Biochemist: The target is a bacterial DJ-1/PfpI domain-containing protein, and the binder is a nanobody, numbered sequentially along its chain.

Target: MDPGVARLVREVHRAGKPIAAVCIAPAVLARVLGDAGVHLTIGTDAKTAAGIEAMGAKHVTCAVREFVVDRERKIVTSPAYMLASRISEAADGIEKTVRTLLELA

Starting binder: QVQLVESGGGLVQPGGSLRLSCAASGSSSTLFIMGWYRQAPGEQRESVASMFIGGFPLYADSVKGRFTISRDNAKNTVALQMNSLKPEDTAVYYCHALDFEDFEFIDYWGQGTQVTVSS

Here is the predicted structure of the unmutated complex.
């Protein structure tokens, strides 16, 4: 993993600012913030979910148009193209994710 | 560690159809992207069609409406239905997979299958 990305994620989180990630990107949050026990999703893929939990994060199974919020840690995630076969499906989940990110800011 | 095996290439007349298939083995996870590239003699390898793990397809402009990509995530297979073939489609077609493992994207390539469109 790029050390600059890891530093950015840690600094933003330490500052109490919210972070959103979609698709496979929540795996990056699991690597950096797994020790904090963050709740997040990459959708439904069991093997990816197991890898996320091995890093200390808590995977929450999530449908294509939905999202997962960890309000305590200010982390918002959605599956996007991990599950979406059409743009409208990804857009629904991403819209909810961005709206919640702005609410937590 | 991931091995990709293509099949279905061959010789066909212009306007004809072929279906390429590719199976991935050696992976314990569903591949992030599977798809097809092609390379004609003296040219660079170019993307033809790709599909994300969720089923969202991408196509090169030159094949839109003629080619259809599909994949079966349970079997880690990808197929390319090629209709209305033109001589310009003549190339070696390579199965491609993009895996995400240990925070790196890893490309895997098949050995290639020849598609020849000739009258």
């Amino acid at each position: 993993m790029d050390p600059g990305v890891a530093r950015l994620v840690r600094e933003v989180h330490r500052a109490g600012k919210p972070i959103a990630a979609v698709c496979i990107a929540p795996a990056v949050l699991a690597r950096v913030l797994g020790d904090a026990g963050v709740h997040l999703t990459i959708g439904t893929d069991a093997k990816t979910a197991a890898g996320i939990e091995a890093m200390g994060a808590k995977h929450v199974t999530c449908a294509v148009r939905e999202f997962v919020v960890d309000r305590e840690r200010k982390i918002v995630t959605s599956p996007a193209y991990m599950l979406a076969s059409r743009i409208s499906e990804a857009a629904d989940g991403i819209e909810k994710t961005v709206r919640t990110l702005l609410e937590l800011a | 560690q991931v091995q990709l095996v293509e099949s279905g290439g061959g010789l066909v007349q212009p306007g004809g159809s072929l279906r390429l298939s590719c199976a991935a083995s050696g992976s314990s996870s569903t591949l992030f992207i599977m798809g097809w590239y092609r390379q004609a003699p003296g040219e660079q390898r170019e993307s033809v069609a790709s599909m994300f793990i969720g089923g969202f397809p991408l196509y090169a402009d030159s094949v839109k409406g003629r080619f259809t990509i599909s994949r079966d995530n349970a079997k880690n297979t990808v197929a390319l239905q090629m209709n209305s073939l033109k001589p310009e489609d003549t190339a070696v077609y390579y199965c491609h997979a993009l895996d995400f493992e240990d925070f790196e994207f890893i490309d895997y390539w098949g050995q290639g299958t020849q598609v020849t469109v000739s009258s």

How does it sit?

Structural biologist: It has no dependable placement on the target. All structures and binding outcomes here are computed, not measured.

Biochemist: Evaluate the effect of T30->S, in CDR1, on affinity.

Structural biologist: There is no discernible effect on predicted affinity. Serine keeps the hydroxyl and drops a methyl, but neither version docks reliably, so there are no contacts to compare. The starting design remains the parent, our best so far.

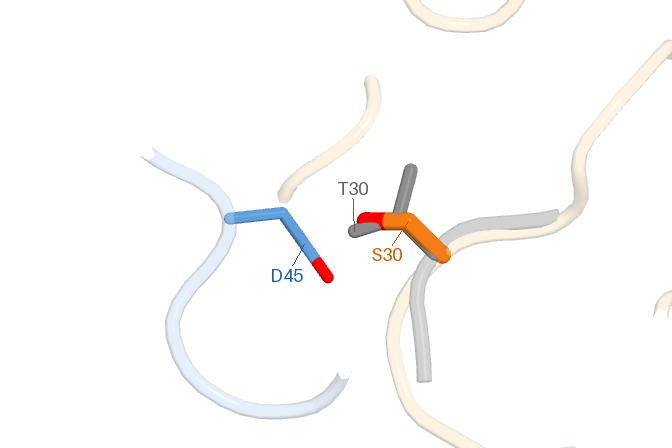
T30->S near target D45, with the old side chain gray, the new one orange and the target blue. Dashes in these pictures mark polar contacts in a single prediction; a bond that most other predictions lack is treated as absent in the text.

Biochemist: Does the CDR2 mutant I53->L gain or lose affinity?

Structural biologist: Neither; predicted affinity is conserved. Moving the side chain's branch leaves the placement unresolved, and the parent stays.

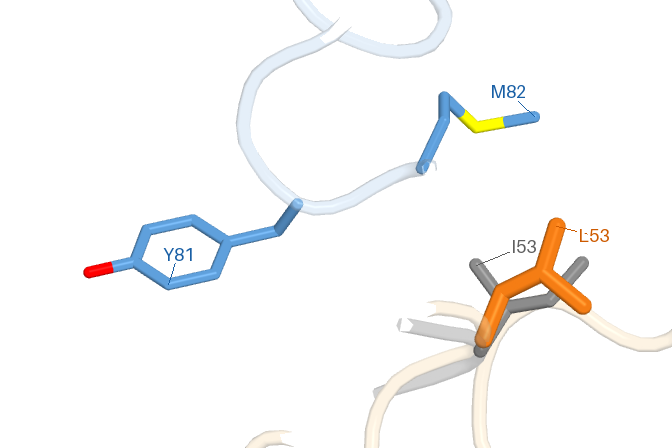
I53->L with target Y81 and M82.

Biochemist: What does S28->Y, in CDR1, do to the strength of the complex?

Structural biologist: It strengthens the modelled complex. A credible pose emerges, with the tyrosine lying against target K47. A broad ring can cover lysine's hydrocarbon stem as serine cannot, which may anchor the loop. This becomes the parent.

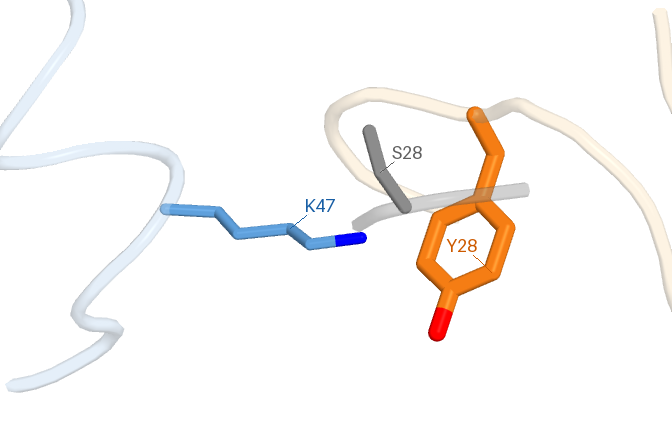
S28->Y beside target K47, with the old binder laid onto the new pose.

Biochemist: Is the CDR3 mutant F100->Y predicted to bind more strongly?

Structural biologist: No, it appears to bind far more weakly. The phenylalanine rests on target I24, whereas the mutant has no reliable pose. The added hydroxyl may be too polar or bulky for that greasy spot, so F100 stays.

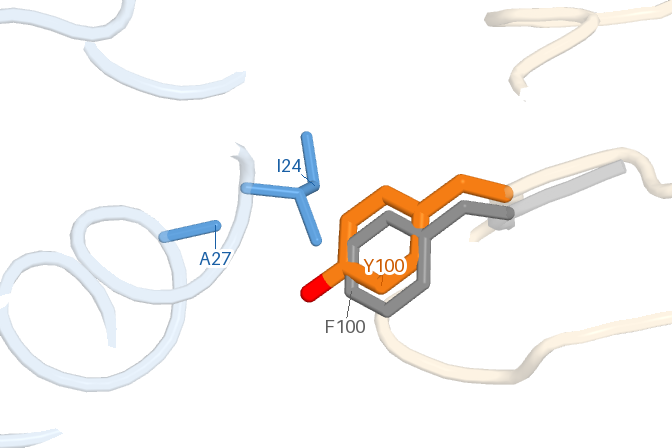
F100->Y with target I24 and A27.

Biochemist: Does G55->A, in CDR2, make it bind better?

Structural biologist: No, predicted binding is much worse. The glycine only grazes target A84 and S85, yet adding a methyl unsettles the pose. The loop may need glycine's backbone freedom, so it is kept.

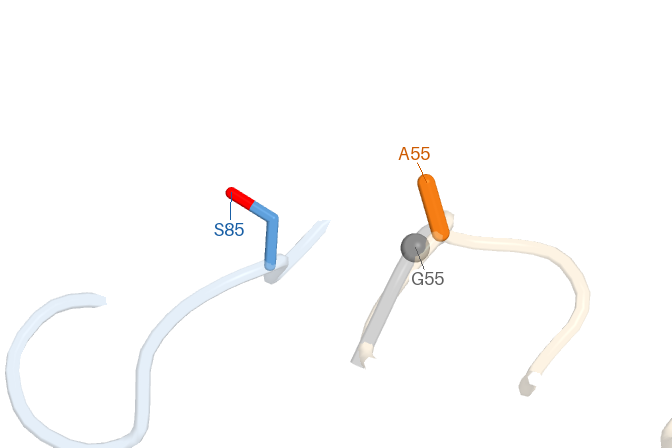
G55->A near target S85.

Biochemist: Tell me whether its neighbor, G54->M, affects binding.

Structural biologist: It seems to: modelled binding weakens sharply. G54 makes a backbone-to-backbone hydrogen bond with target Y81, and with methionine no trustworthy pose remains. A side chain probably obstructs that close approach. G54 stays.

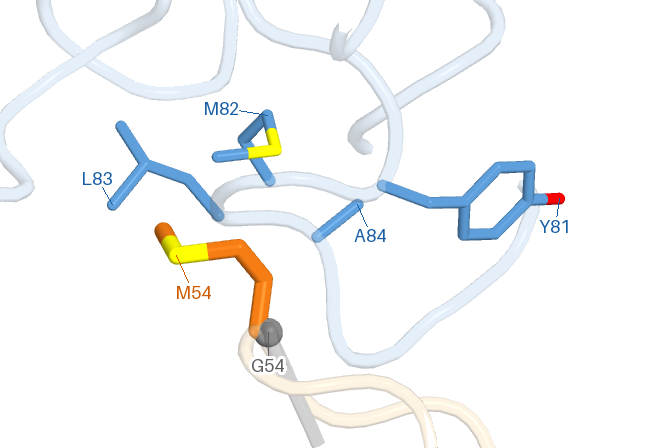
G54->M, laid onto the parent's pose, with target Y81, M82, L83 and A84.

Biochemist: Evaluate the effect of P57->L, also in CDR2.

Structural biologist: Predicted affinity decreases, and the placement becomes uncertain. Proline just brushes target S85, so its value may lie in stiffening the backbone, which leucine cannot do. The parent stands.

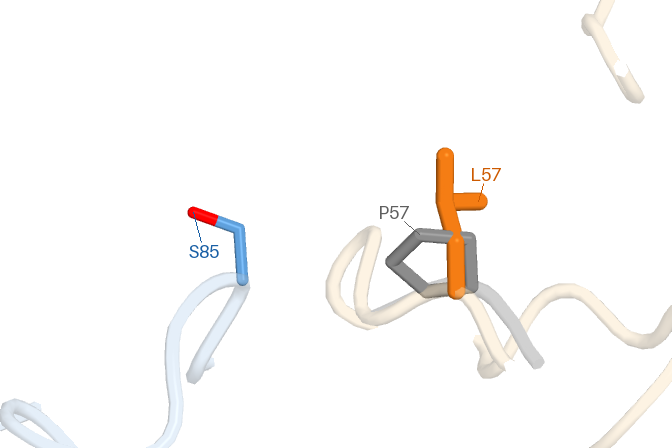
P57->L near target S85.

Biochemist: Does G55->T gain or lose affinity against the parent?

Structural biologist: It loses a great deal of predicted affinity. As with alanine, light contact with target A84 and S85 gives way to an unresolved pose. Both a small nonpolar and a branched polar side chain fare badly, suggesting a need for glycine itself, which stays.

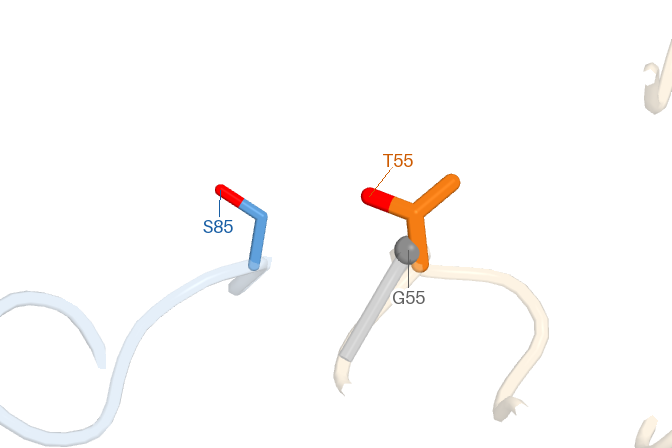
G55->T near target S85.

Biochemist: What does F56->L, in CDR2, do to the complex?

Structural biologist: It strengthens it, by prediction. Both side chains nestle against target Y81, S85, R86 and I87, so the contacts alone don't explain the gain. Leucine may fit more comfortably than a rigid ring. It joins Y28 in the new parent.

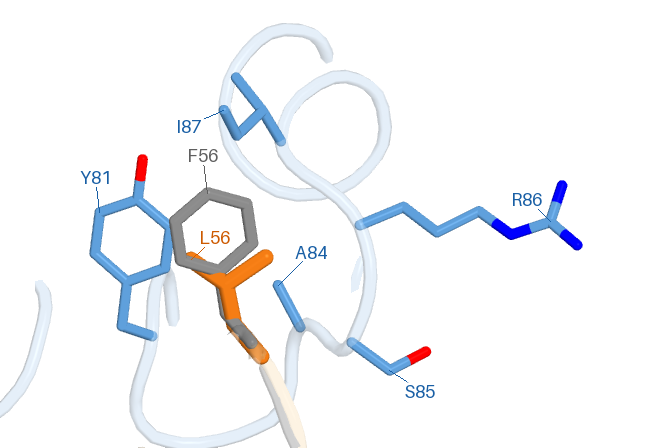
F56->L among target Y81, A84, S85, R86 and I87.

Biochemist: Is the CDR1 mutant S29->W predicted to bind more strongly?

Structural biologist: Yes, it appears to. Serine scarcely reaches target K47, while tryptophan spreads over A27, K47, T48, G51 and M55 and hydrogen-bonds to the K47 backbone. Binder T30 also settles against target M82, and binder I53 against target D45. The indole likely suits this helical surface by offering both a wide nonpolar face and a hydrogen-bond donor. The parent now carries W29 too.

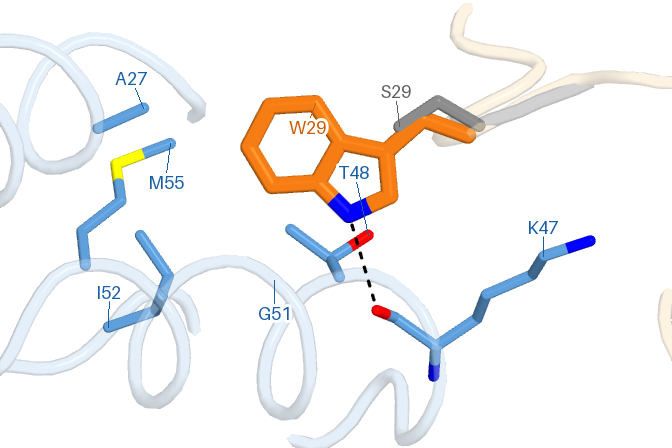
S29->W with target A27, K47, T48, G51, I52 and M55.

Biochemist: Does F105->Y, in CDR3, improve binding?

Structural biologist: No, it is predicted to bind worse. Either ring only skims target I24, so the contacts offer no clear reason. F105 is retained.

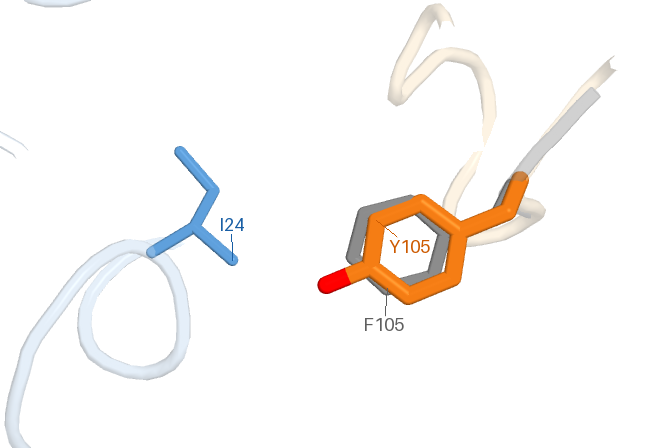
F105->Y near target I24.

Biochemist: Tell me whether G55->A affects binding in this parent.

Structural biologist: It seems to: predicted binding weakens, though less severely than before. This time the pose survives, with alanine grazing target A84 and S85 just as glycine does. Unchanged contacts again point toward a backbone preference, and G55 stays.

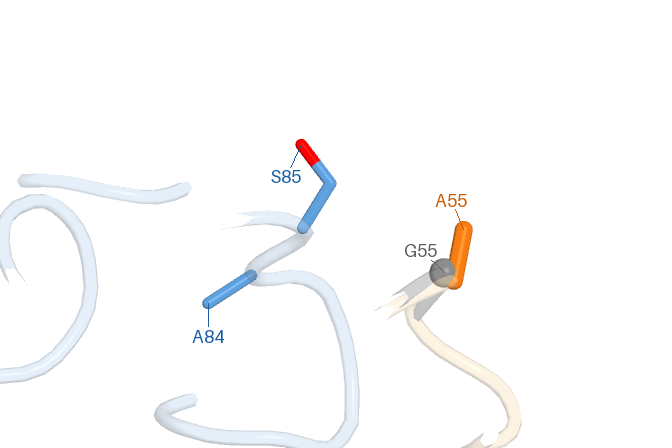
G55->A with target A84 and S85.

Biochemist: Evaluate the effect of W29->R.

Structural biologist: Predicted affinity decreases steeply. Arginine trades tryptophan's broad coverage and hydrogen bond for a glancing contact with target K47. Binder Y28 no longer lies against K47, and binder T30 loses target T48 and M82. New hydrogen bonds, from T30 to target D45 and between the backbones of binder L56 and target A84, don't compensate. Like serine, arginine lacks a broad nonpolar face, and its charge may repel the lysine. W29 stays.

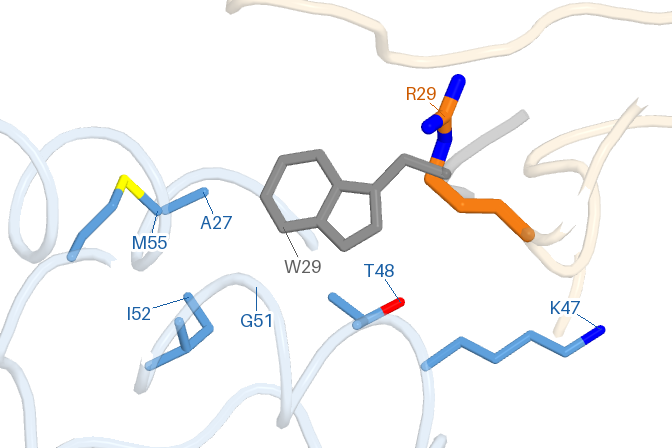
W29->R with target A27, K47, T48, G51, I52 and M55.

Biochemist: Does Y28->V gain or lose affinity?

Structural biologist: It loses heavily in the prediction. Valine keeps the backbone hydrogen bond that Y28 makes to target K47, but not its packing. Binder W29 also loses its contact with target A27 and its packing and hydrogen bond at K47. Valine, like serine, is probably too short, and the two rings seem to support each other. Y28 stays.

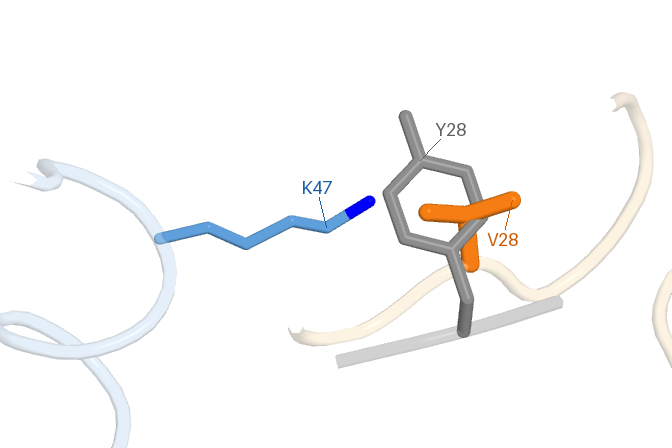
Y28->V beside target K47.

Biochemist: What does T30->S do to the complex in this parent?

Structural biologist: It weakens the modelled complex. Serine preserves the hydrogen bond to target T48 but loses contact with M82, while binder W29 loses its packing and hydrogen bond at target K47. Threonine's methyl, which made no evident difference in the undocked start, seems to matter once the loop is seated. T30 stays.

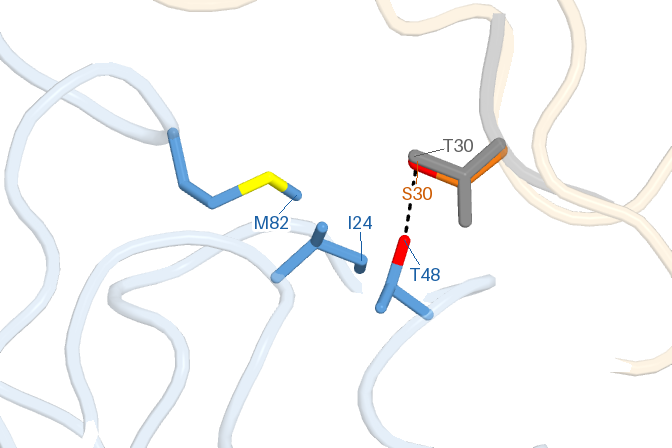
T30->S with target I24, T48 and M82.

Biochemist: Is G54->V predicted to bind more strongly?

Structural biologist: No, it appears far weaker. The pose that lets glycine hydrogen-bond to the backbone of target Y81 can no longer be established. With methionine's result, this suggests little room for a side chain, long or branched. The parent is unchanged.

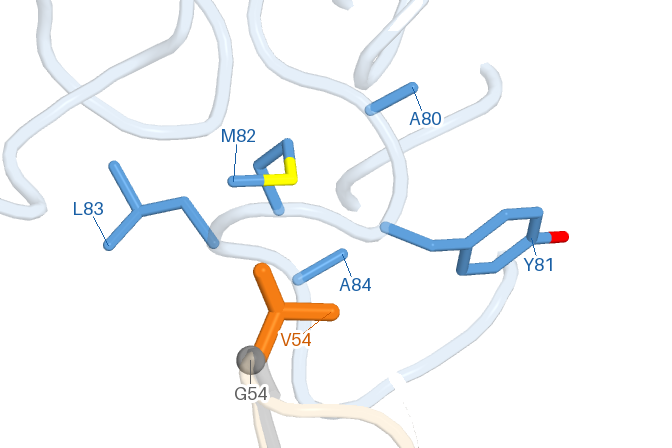
G54->V, laid onto the parent's pose, with target A80, Y81, M82, L83 and A84.

Biochemist: Does F103->L, in CDR3, make it bind better?

Structural biologist: No, predicted binding is worse. Leucine still meets target M1, A27, V28 and R31 but misses M55, which phenylalanine reaches. Binder F100 gains target A27, but binder T30 loses target M82 and binder I53 loses target D45. The larger ring seems needed to span this patch, so F103 stays.

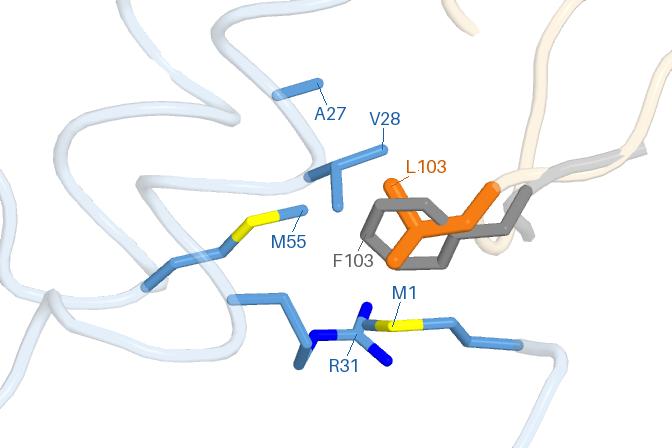
F103->L with target M1, A27, V28, R31 and M55.

Biochemist: Which design comes out best overall?

Structural biologist: The one carrying S28->Y/S29->W/F56->L. It is predicted to bind far better than the start, although confidence in its interface is only moderate.

Final binder: QVQLVESGGGLVQPGGSLRLSCAASGSYWTLFIMGWYRQAPGEQRESVASMFIGGLPLYADSVKGRFTISRDNAKNTVALQMNSLKPEDTAVYYCHALDFEDFEFIDYWGQGTQVTVSS

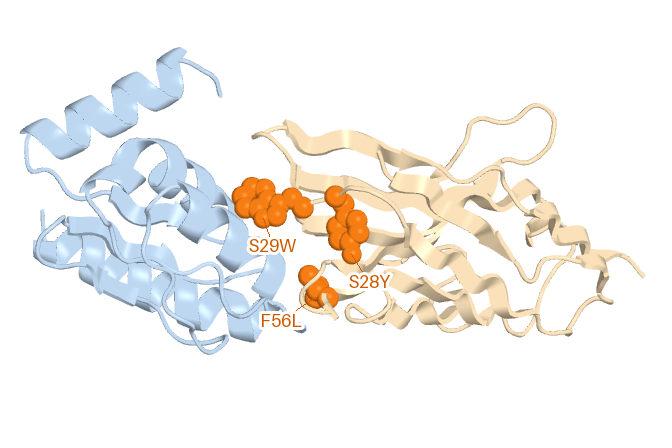
The final complex, with the target pale blue, the binder pale orange and side chains that differ from the start as orange spheres.

Biochemist: So what does this target want from a binder?

Structural biologist: In CDR1, the predictions favor large aromatics: Y28 against target K47, and W29 across the helical surface around target T48, G51 and M55. Beside them, T30 supplies a hydroxyl for target T48 and a methyl that likely serves M82.

In CDR2, they favor glycine at 54 for backbone pairing with target Y81, glycine at 55, proline at 57, and leucine over phenylalanine at 56, against target Y81 and S85 through I87. In CDR3, they favor phenylalanine at 100, on target I24, and at 103, reaching from target M1 to M55. Binder F32, F52 and I53 add packing around target C23, D45, Y81 and M82, though these mutants don't establish what is best there.

The predictions argue against side chains at binder 54 and 55, smaller residues at 28, 30 and 103, serine or arginine at 29, and an added hydroxyl at 100 or 105.